The binder covers a largely helical surface of an ArnR1-like winged helix-turn-helix protein from Archaeoglobus, where hydrophobic side chains lie among charged ones. It is an 89-residue minibinder with two helices. All structures and binding changes described here are computed, not measured.

Target sequence: MRKSRMEIIFEILKNVEDGIGAKTRLMYASNLDWRNFSRYISFLEEEGFVVCSGDSYKLTEKGKLLLQKMREVAELFSSQAALKI

Starting binder: QSSELRELFMERLDEFRALLRELDRLIEEKKEIEEEEDGESEEEEEIIRIIERKIKFLIKILERYKDEIYELFDAIIDDFDRRQKARRR

The predicted pose of the binder on its target:
């Protein structure tokens, strides 16, 4: 099953939050090839969700907020939350 | 254009969060009624069924919000991709 682009971005942001900010390591952790990684990381940087300092990416305040909100959407649809209702 | 998409995307995320809070409130209300010592009356069973219907309806609303949120995000990325292709020409 192919991941949506929102899910791909969510995984990148989680990896950056976890301290995986070096470009090559982040690409590997996100299971992306270089071409796709370059597109998504450029999108994230242009939109102001991440910044690059030296060779390492970090979340901006805007990126932290986006990640928090995306996490809320993902958590609702876990099978266990739905089953309790 | 582009700012409208981002504003709508963020608005839908905020609305989603507000609806999640209402869902949590309904779930808590149901638990409180279920835990009462008199909790086997037919009146209480009817109230619980009403709350369960509200919860199911709210979940369907939240599913539609998720779908729209994902679509808006895709549109934002499509706009970015179009701008990147234009720069390569």
């Amino acid at each position: 099953m192919r991941k949506s682009r929102m899910e791909i971005i969510f995984e990148i942001l989680k990896n950056v939050e976890d301290g995986i900010g070096a470009k090559t390591r982040l690409m590997y952790a996100s299971n992306l090839d270089w071409r796709n990684f370059s597109r998504y990381i450029s999108f994230l940087e242009e939109e102001g969700f991440v910044v690059c300092s030296g060779d390492s990416y970090k979340l901006t305040e805007k990126g932290k907020l986006l990640l928090q909100k995306m996490r809320e959407v993902a958590e609702l649809f876990s099978s266990q939350a739905a089953l309790k209702i | 254009q582009s700012s409208e998409l981002r504003e709508l995307f963020m608005e839908r995320l905020d609305e989603f969060r507000a609806l999640l809070r209402e869902l949590d409130r309904l779930i808590e209300e149901k638990k409180e009624i279920e835990e009462e010592e008199d909790g086997e009356s037919e009146e209480e069973e009817e109230i619980i069924r009403i709350i369960e219907r509200k919860i199911k309806f709210l979940i369907k609303i939240l599913e539609r919000y998720k779908d729209e949120i994902y679509e808006l995000f895709d549109a934002i990325i499509d706009d970015f991709d179009r701008r990147q292709k234009a720069r390569r020409r």

Every change is made in the binder, and each mutant is compared with the baseline, the best design up to that point.

## Mutant 1: F16E+R17Y

In helix 1, F16 rests against target V73, L76 and F77, while R17 forms a salt bridge with target E72. F16E+R17Y appears to impair predicted binding severely and is dropped. No reliable bound arrangement emerges. Placing a carboxylate on a hydrophobic patch is probably costly, although the lost salt bridge may also matter.

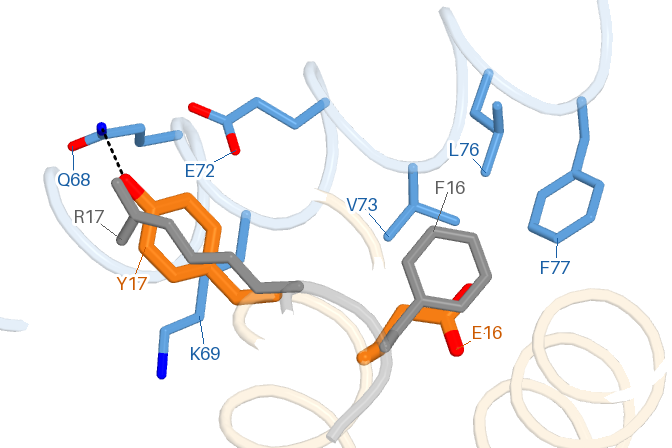
F16E+R17Y near target E72, V73, L76 and F77, with old side chains in gray, new ones in orange and target residues in blue. In every panel, a dashed line is a polar contact in that particular model; only those that persist from model to model count as bonds in the text.

## Mutant 2: I27M

I27, further along helix 1, contacts target I85 in a loop. With I27M, predicted affinity is neither gained nor lost, and the baseline stands. Methionine only grazes I85, and binder I59 loses touch with it, suggesting that this loop contact contributes little.

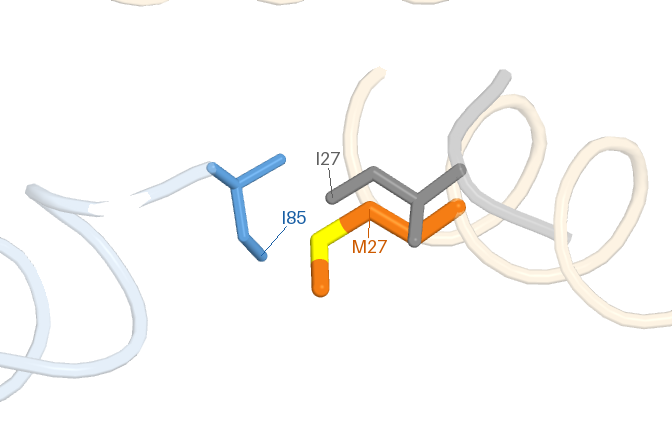
I27M beside target I85.

## Mutant 3: L13I+I69A

L13 in helix 1 lies against target K69, and I69 in helix 2 against target M6. The L13I+I69A variant is dropped, with far weaker predicted binding. Its placement on the target is uncertain. Alanine may leave a hollow beside M6, or the branched isoleucine may fit poorly at position 13.

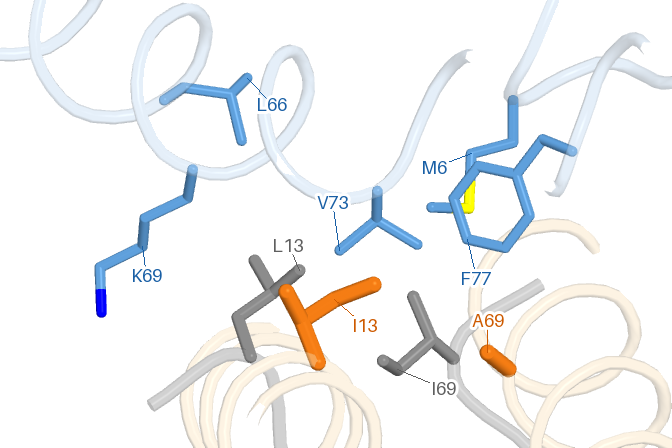
L13I+I69A with target M6, L66 and K69.

## Mutant 4: L62F+F80M

In helix 2, L62 touches target L76, and F80 covers target S42, F43 and E46. L62F+F80M appears to weaken modelled binding greatly and is discarded. The complex cannot be modelled with confidence, so crowding at position 62 and loss of the flat ring at 80 both remain possible causes.

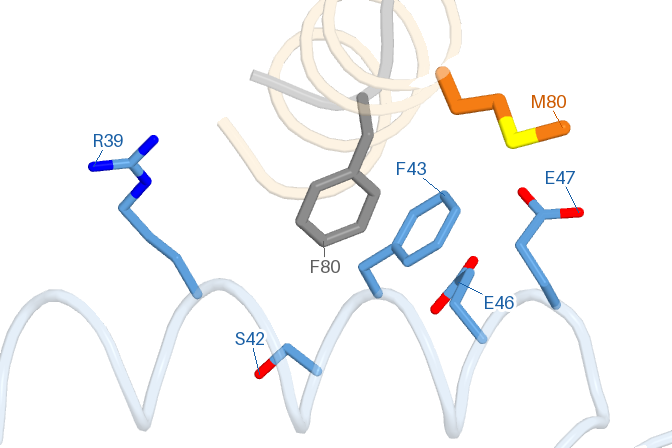
F80M near target S42, F43 and E46.

## Mutant 5: L23F+I59Y

L23 in helix 1 only brushes target L76 and I85, while I59 in helix 2 contacts I85. As a result of L23F+I59Y, predicted affinity is gained, and this mutant becomes the baseline. Both rings settle against target L76 and I85, and Y59 also reaches target F77, though binder M10 loses target K69. The larger side chains probably cover this hydrophobic patch more fully, but their separate shares are unknown.

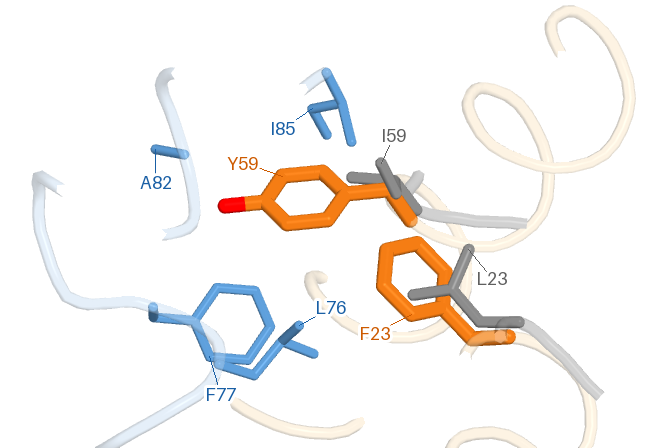
L23F+I59Y with target L76, F77 and I85.

## Mutant 6: A75M+F80W

A75 in helix 2 has no lasting target contact, while F80 sits against target S42, F43 and E46. The A75M+F80W variant shows no predicted gain or loss and is not kept. M75 remains out of contact. W80 retains the old partners, reaches target R39 and hydrogen-bonds to E46, so the site seems to accept a larger ring without rewarding it.

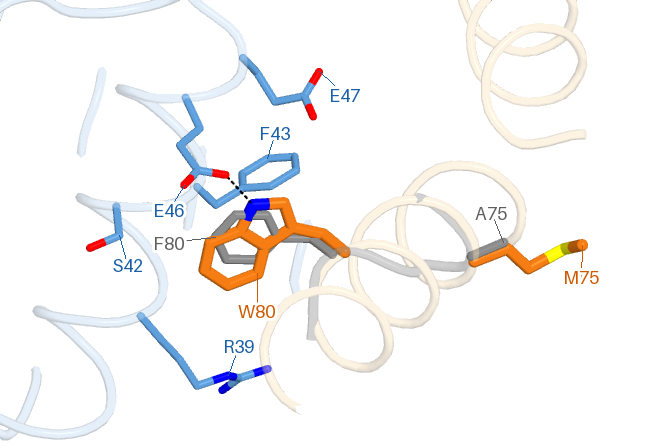
A75M+F80W with target R39, S42, F43 and E46.

## Mutant 7: R17S

In the baseline, R17 lies against target K69 and E72. R17S appears to improve predicted binding and is carried forward. Serine hydrogen-bonds to both residues, although binder R6 and F73 lose packing against target E47 and R5, respectively. A small neutral hydroxyl may suit this oppositely charged pair better than a long cation next to the lysine.

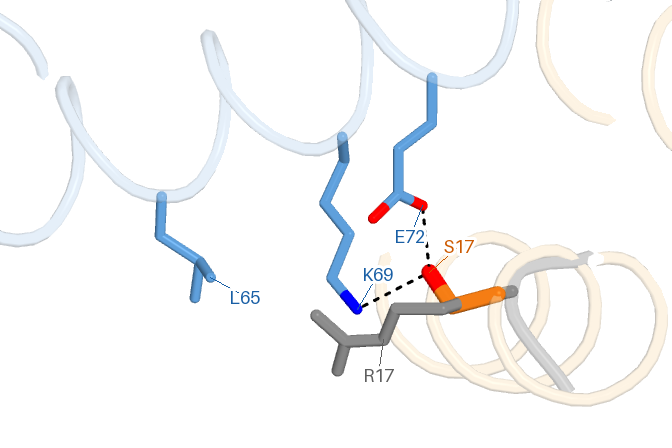
R17S with target K69 and E72.

## Mutant 8: Y59R+D74E

Y59 covers target L76 and F77, while D74 in helix 2 holds target R5 through a salt bridge and a backbone hydrogen bond. With Y59R+D74E, predicted affinity falls, and the pair is rejected. E74 preserves the links to R5, but R59 merely skims target L83. Binder F16 loses target F77, and binder L20 and F23 lose target L76. Despite new contacts elsewhere, disruption of this hydrophobic cluster by the arginine is the likelier cause.

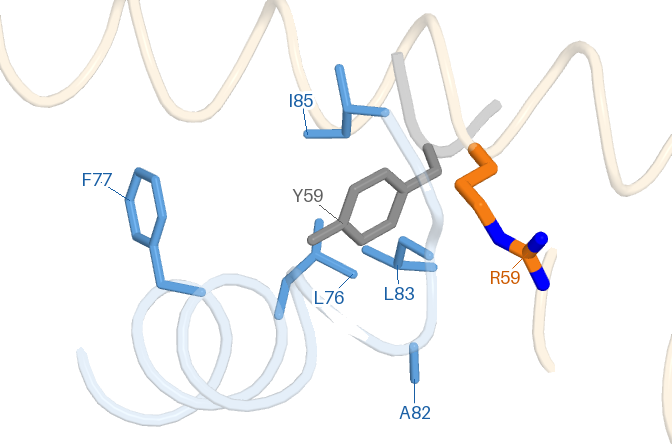
Y59R near target L76, F77 and L83.

## Mutant 9: L13N+I77M

L13 contacts target K69, and I77 in helix 2 contacts target R5 and F43. The L13N+I77M variant is predicted to bind about as well as the baseline, which is retained. N13 still meets K69, while M77 keeps its partners and adds target Y40. Leucine thus seems dispensable at position 13, which points tentatively to I69A in mutant 3.

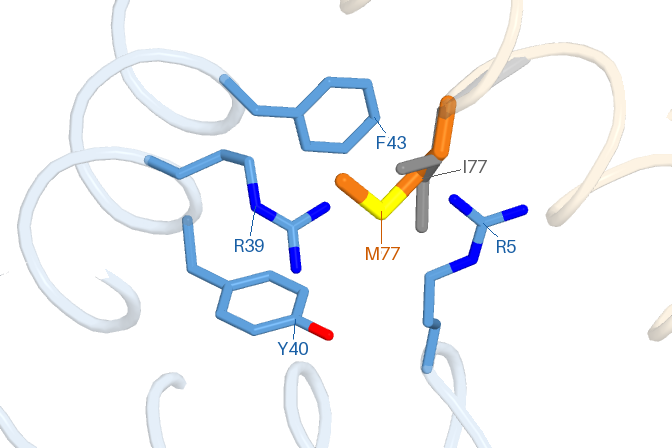
I77M with target R5, Y40 and F43.

## Mutant 10: S17N+Y59F

S17 hydrogen-bonds to target K69 and E72, and Y59 rests on target L76 and F77. S17N+Y59F appears to impair predicted binding and is dropped. N17 bonds only to E72, whereas F59 keeps both hydrophobic partners and adds target Q80. The missing bond to K69 is a plausible cause, though a role for the tyrosine hydroxyl cannot be excluded.

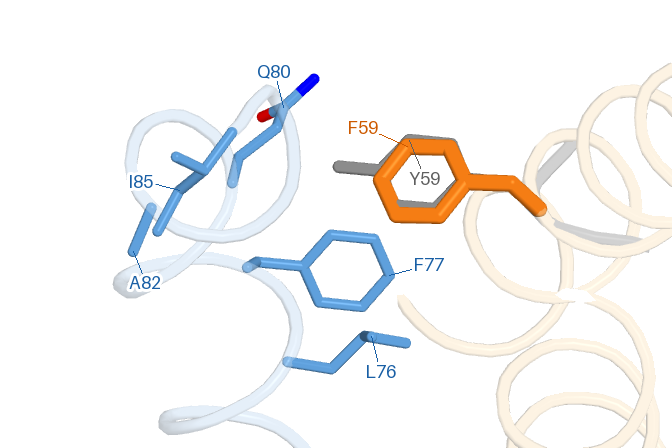
Y59F with target L76, F77 and Q80.

## Mutant 11: M10W+Y70K

M10 in helix 1 makes only glancing contact with target L65, while Y70 in helix 2 lies against target S4, M6 and E7. As a result of M10W+Y70K, modelled affinity rises, giving a new baseline. W10 spreads across target F49, K62, L65 and L66, and K70 keeps only S4. Binder F73 gains target M70 as binder F9 loses target M6. The indole probably helps by filling an underused hydrophobic site, but neither change is tested alone.

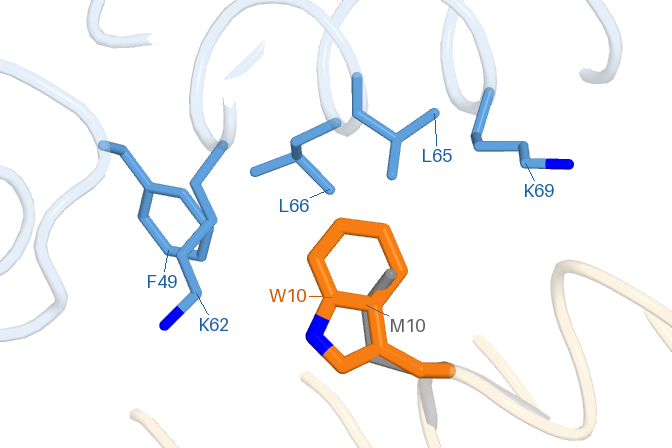
M10W with target F49, K62, L65 and L66.

## Mutant 12: F73M+D81E

In helix 2, F73 nestles among target M6, I9, F43, L66 and M70, while D81 forms salt bridges with target R5 and R39. The F73M+D81E variant brings no predicted gain or loss and is set aside. M73 keeps M6, I9 and F43, and E81 pairs only with R39. Preserving hydrophobic character and negative charge may be enough here.

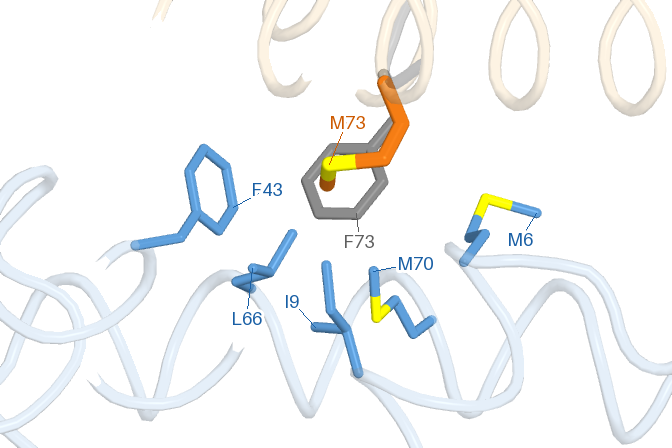
F73M with target M6, I9, F43, L66 and M70.

## Mutant 13: K60R+F80W

K60 in helix 2 does not engage the target, while F80 meets target S42, F43 and E46. K60R+F80W appears to have no effect on predicted binding and is not adopted. R60 also stays clear. W80 again adds target R39 and a hydrogen bond to E46, perhaps offset by the loss of binder D81's salt bridge to target R5.

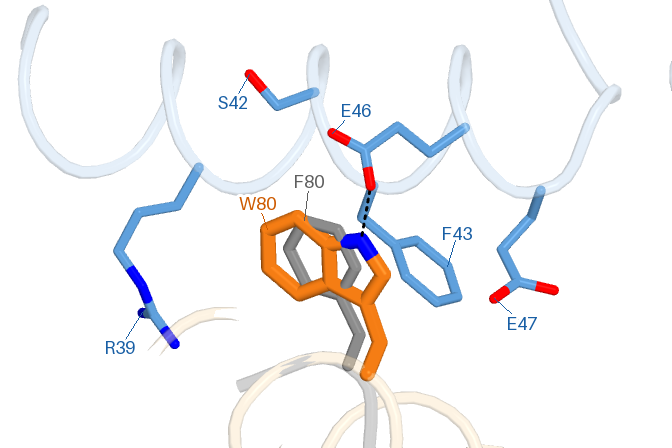
F80W with target R39, S42, F43 and E46.

## Mutant 14: K31E

K31 in helix 1 has no persistent partner on the target. With K31E, predicted affinity is essentially unchanged, as is the baseline. Glutamate finds no partner either, so the charge reversal is probably too remote to matter.

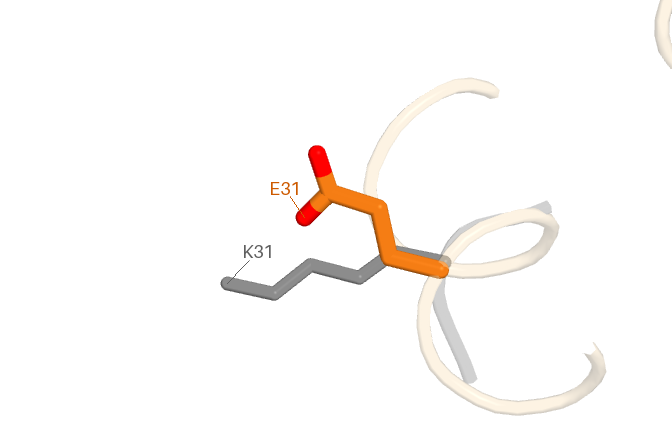
K31E, with no target residue near enough to be drawn.

## Mutant 15: K31E+F80W

K31 lies off the interface, whereas F80 lies against target S42, F43 and E46. The K31E+F80W variant is predicted to match the baseline and is not retained. W80 makes the same exchange of contacts as in mutant 13. Since K31E alone is neutral, the tryptophan is probably neutral too.

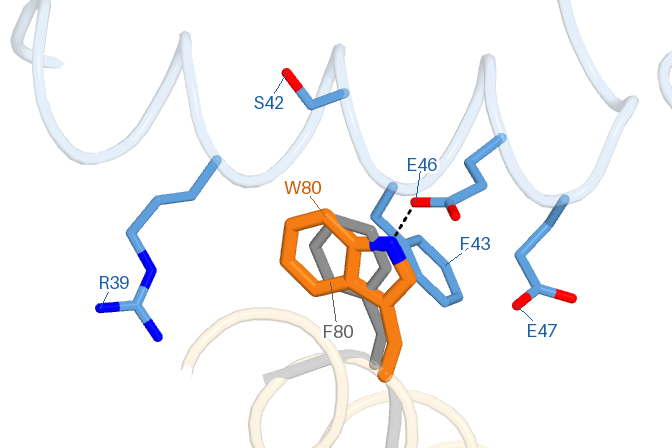
F80W beside target R39, S42, F43 and E46.

## Mutant 16: D24K

D24 in helix 1 makes no stable target contact. D24K appears to leave predicted binding unchanged and is not carried forward. Lysine does form a salt bridge with target E75, but an ion pair at the rim may barely repay the cost of displacing water.

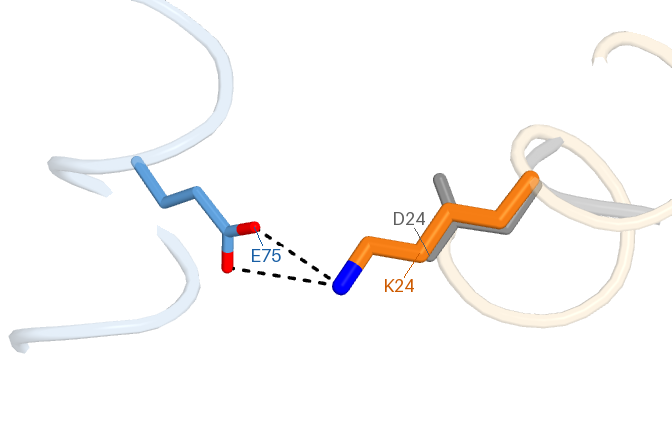
D24K with target E75.

## Mutant 17: F80W+Q84K

F80 contacts target S42, F43 and E46, and Q84, near the end of helix 2, hydrogen-bonds to that same E46. With F80W+Q84K, predicted affinity is neither gained nor lost, so the baseline stays. W80 hydrogen-bonds to E46 and K84 forms a salt bridge with it, while binder D81 loses target R5. These polar exchanges may simply cancel.

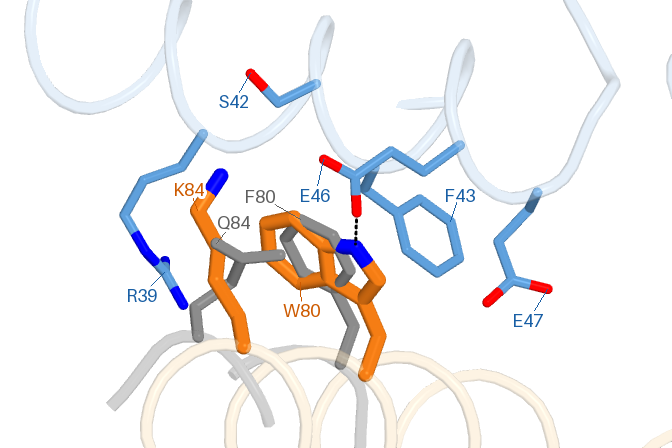
F80W+Q84K with target S42, F43 and E46.

## The resulting design

The best design is mutant 11, which combines L23F+I59Y, R17S and M10W+Y70K. It is predicted to bind far better than the starting binder, with a confidently modelled interface.

Final binder: QSSELRELFWERLDEFSALLREFDRLIEEKKEIEEEEDGESEEEEEIIRIIERKIKFLYKILERYKDEIKELFDAIIDDFDRRQKARRR

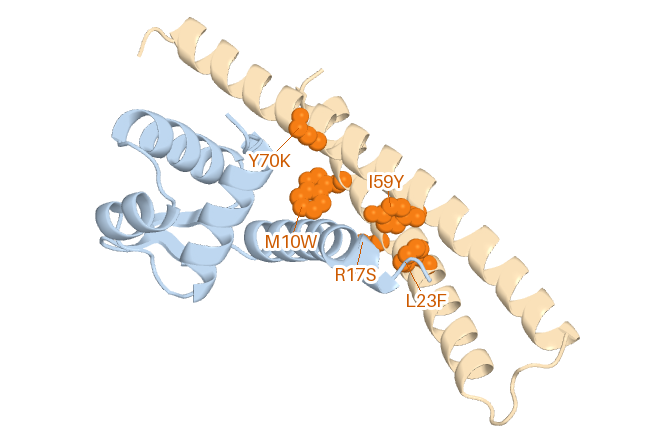
The final complex, with the target in pale blue, the binder in pale orange and side chains that differ from the start as orange spheres.

## What the predictions favor

The predictions favor broad hydrophobic coverage of the target. Binder F16, L20, F23, Y59 and L62 cover the patch formed by target V73, L76 and F77, and tryptophan at binder position 10 occupies the site around target F49, L65 and L66. Binder I69, F73, I76, I77 and F80 cover the region around target M6, I9 and F43, with methionine tolerated at 73 and 77 and tryptophan at 80.

Among polar contacts, serine is favored at binder position 17, between target K69 and E72. Acidic side chains at binder positions 74, 78 and 81 complement target R5 and R39, while binder R6, R83 and R87 pair with target E46 and E47. Further polar contacts at the rim bring no predicted benefit.

The changes to avoid, all inferred from paired substitutions, are charge at binder positions 16 and 59, asparagine at 17, truncation at 69, and phenylalanine at 62 combined with methionine at 80.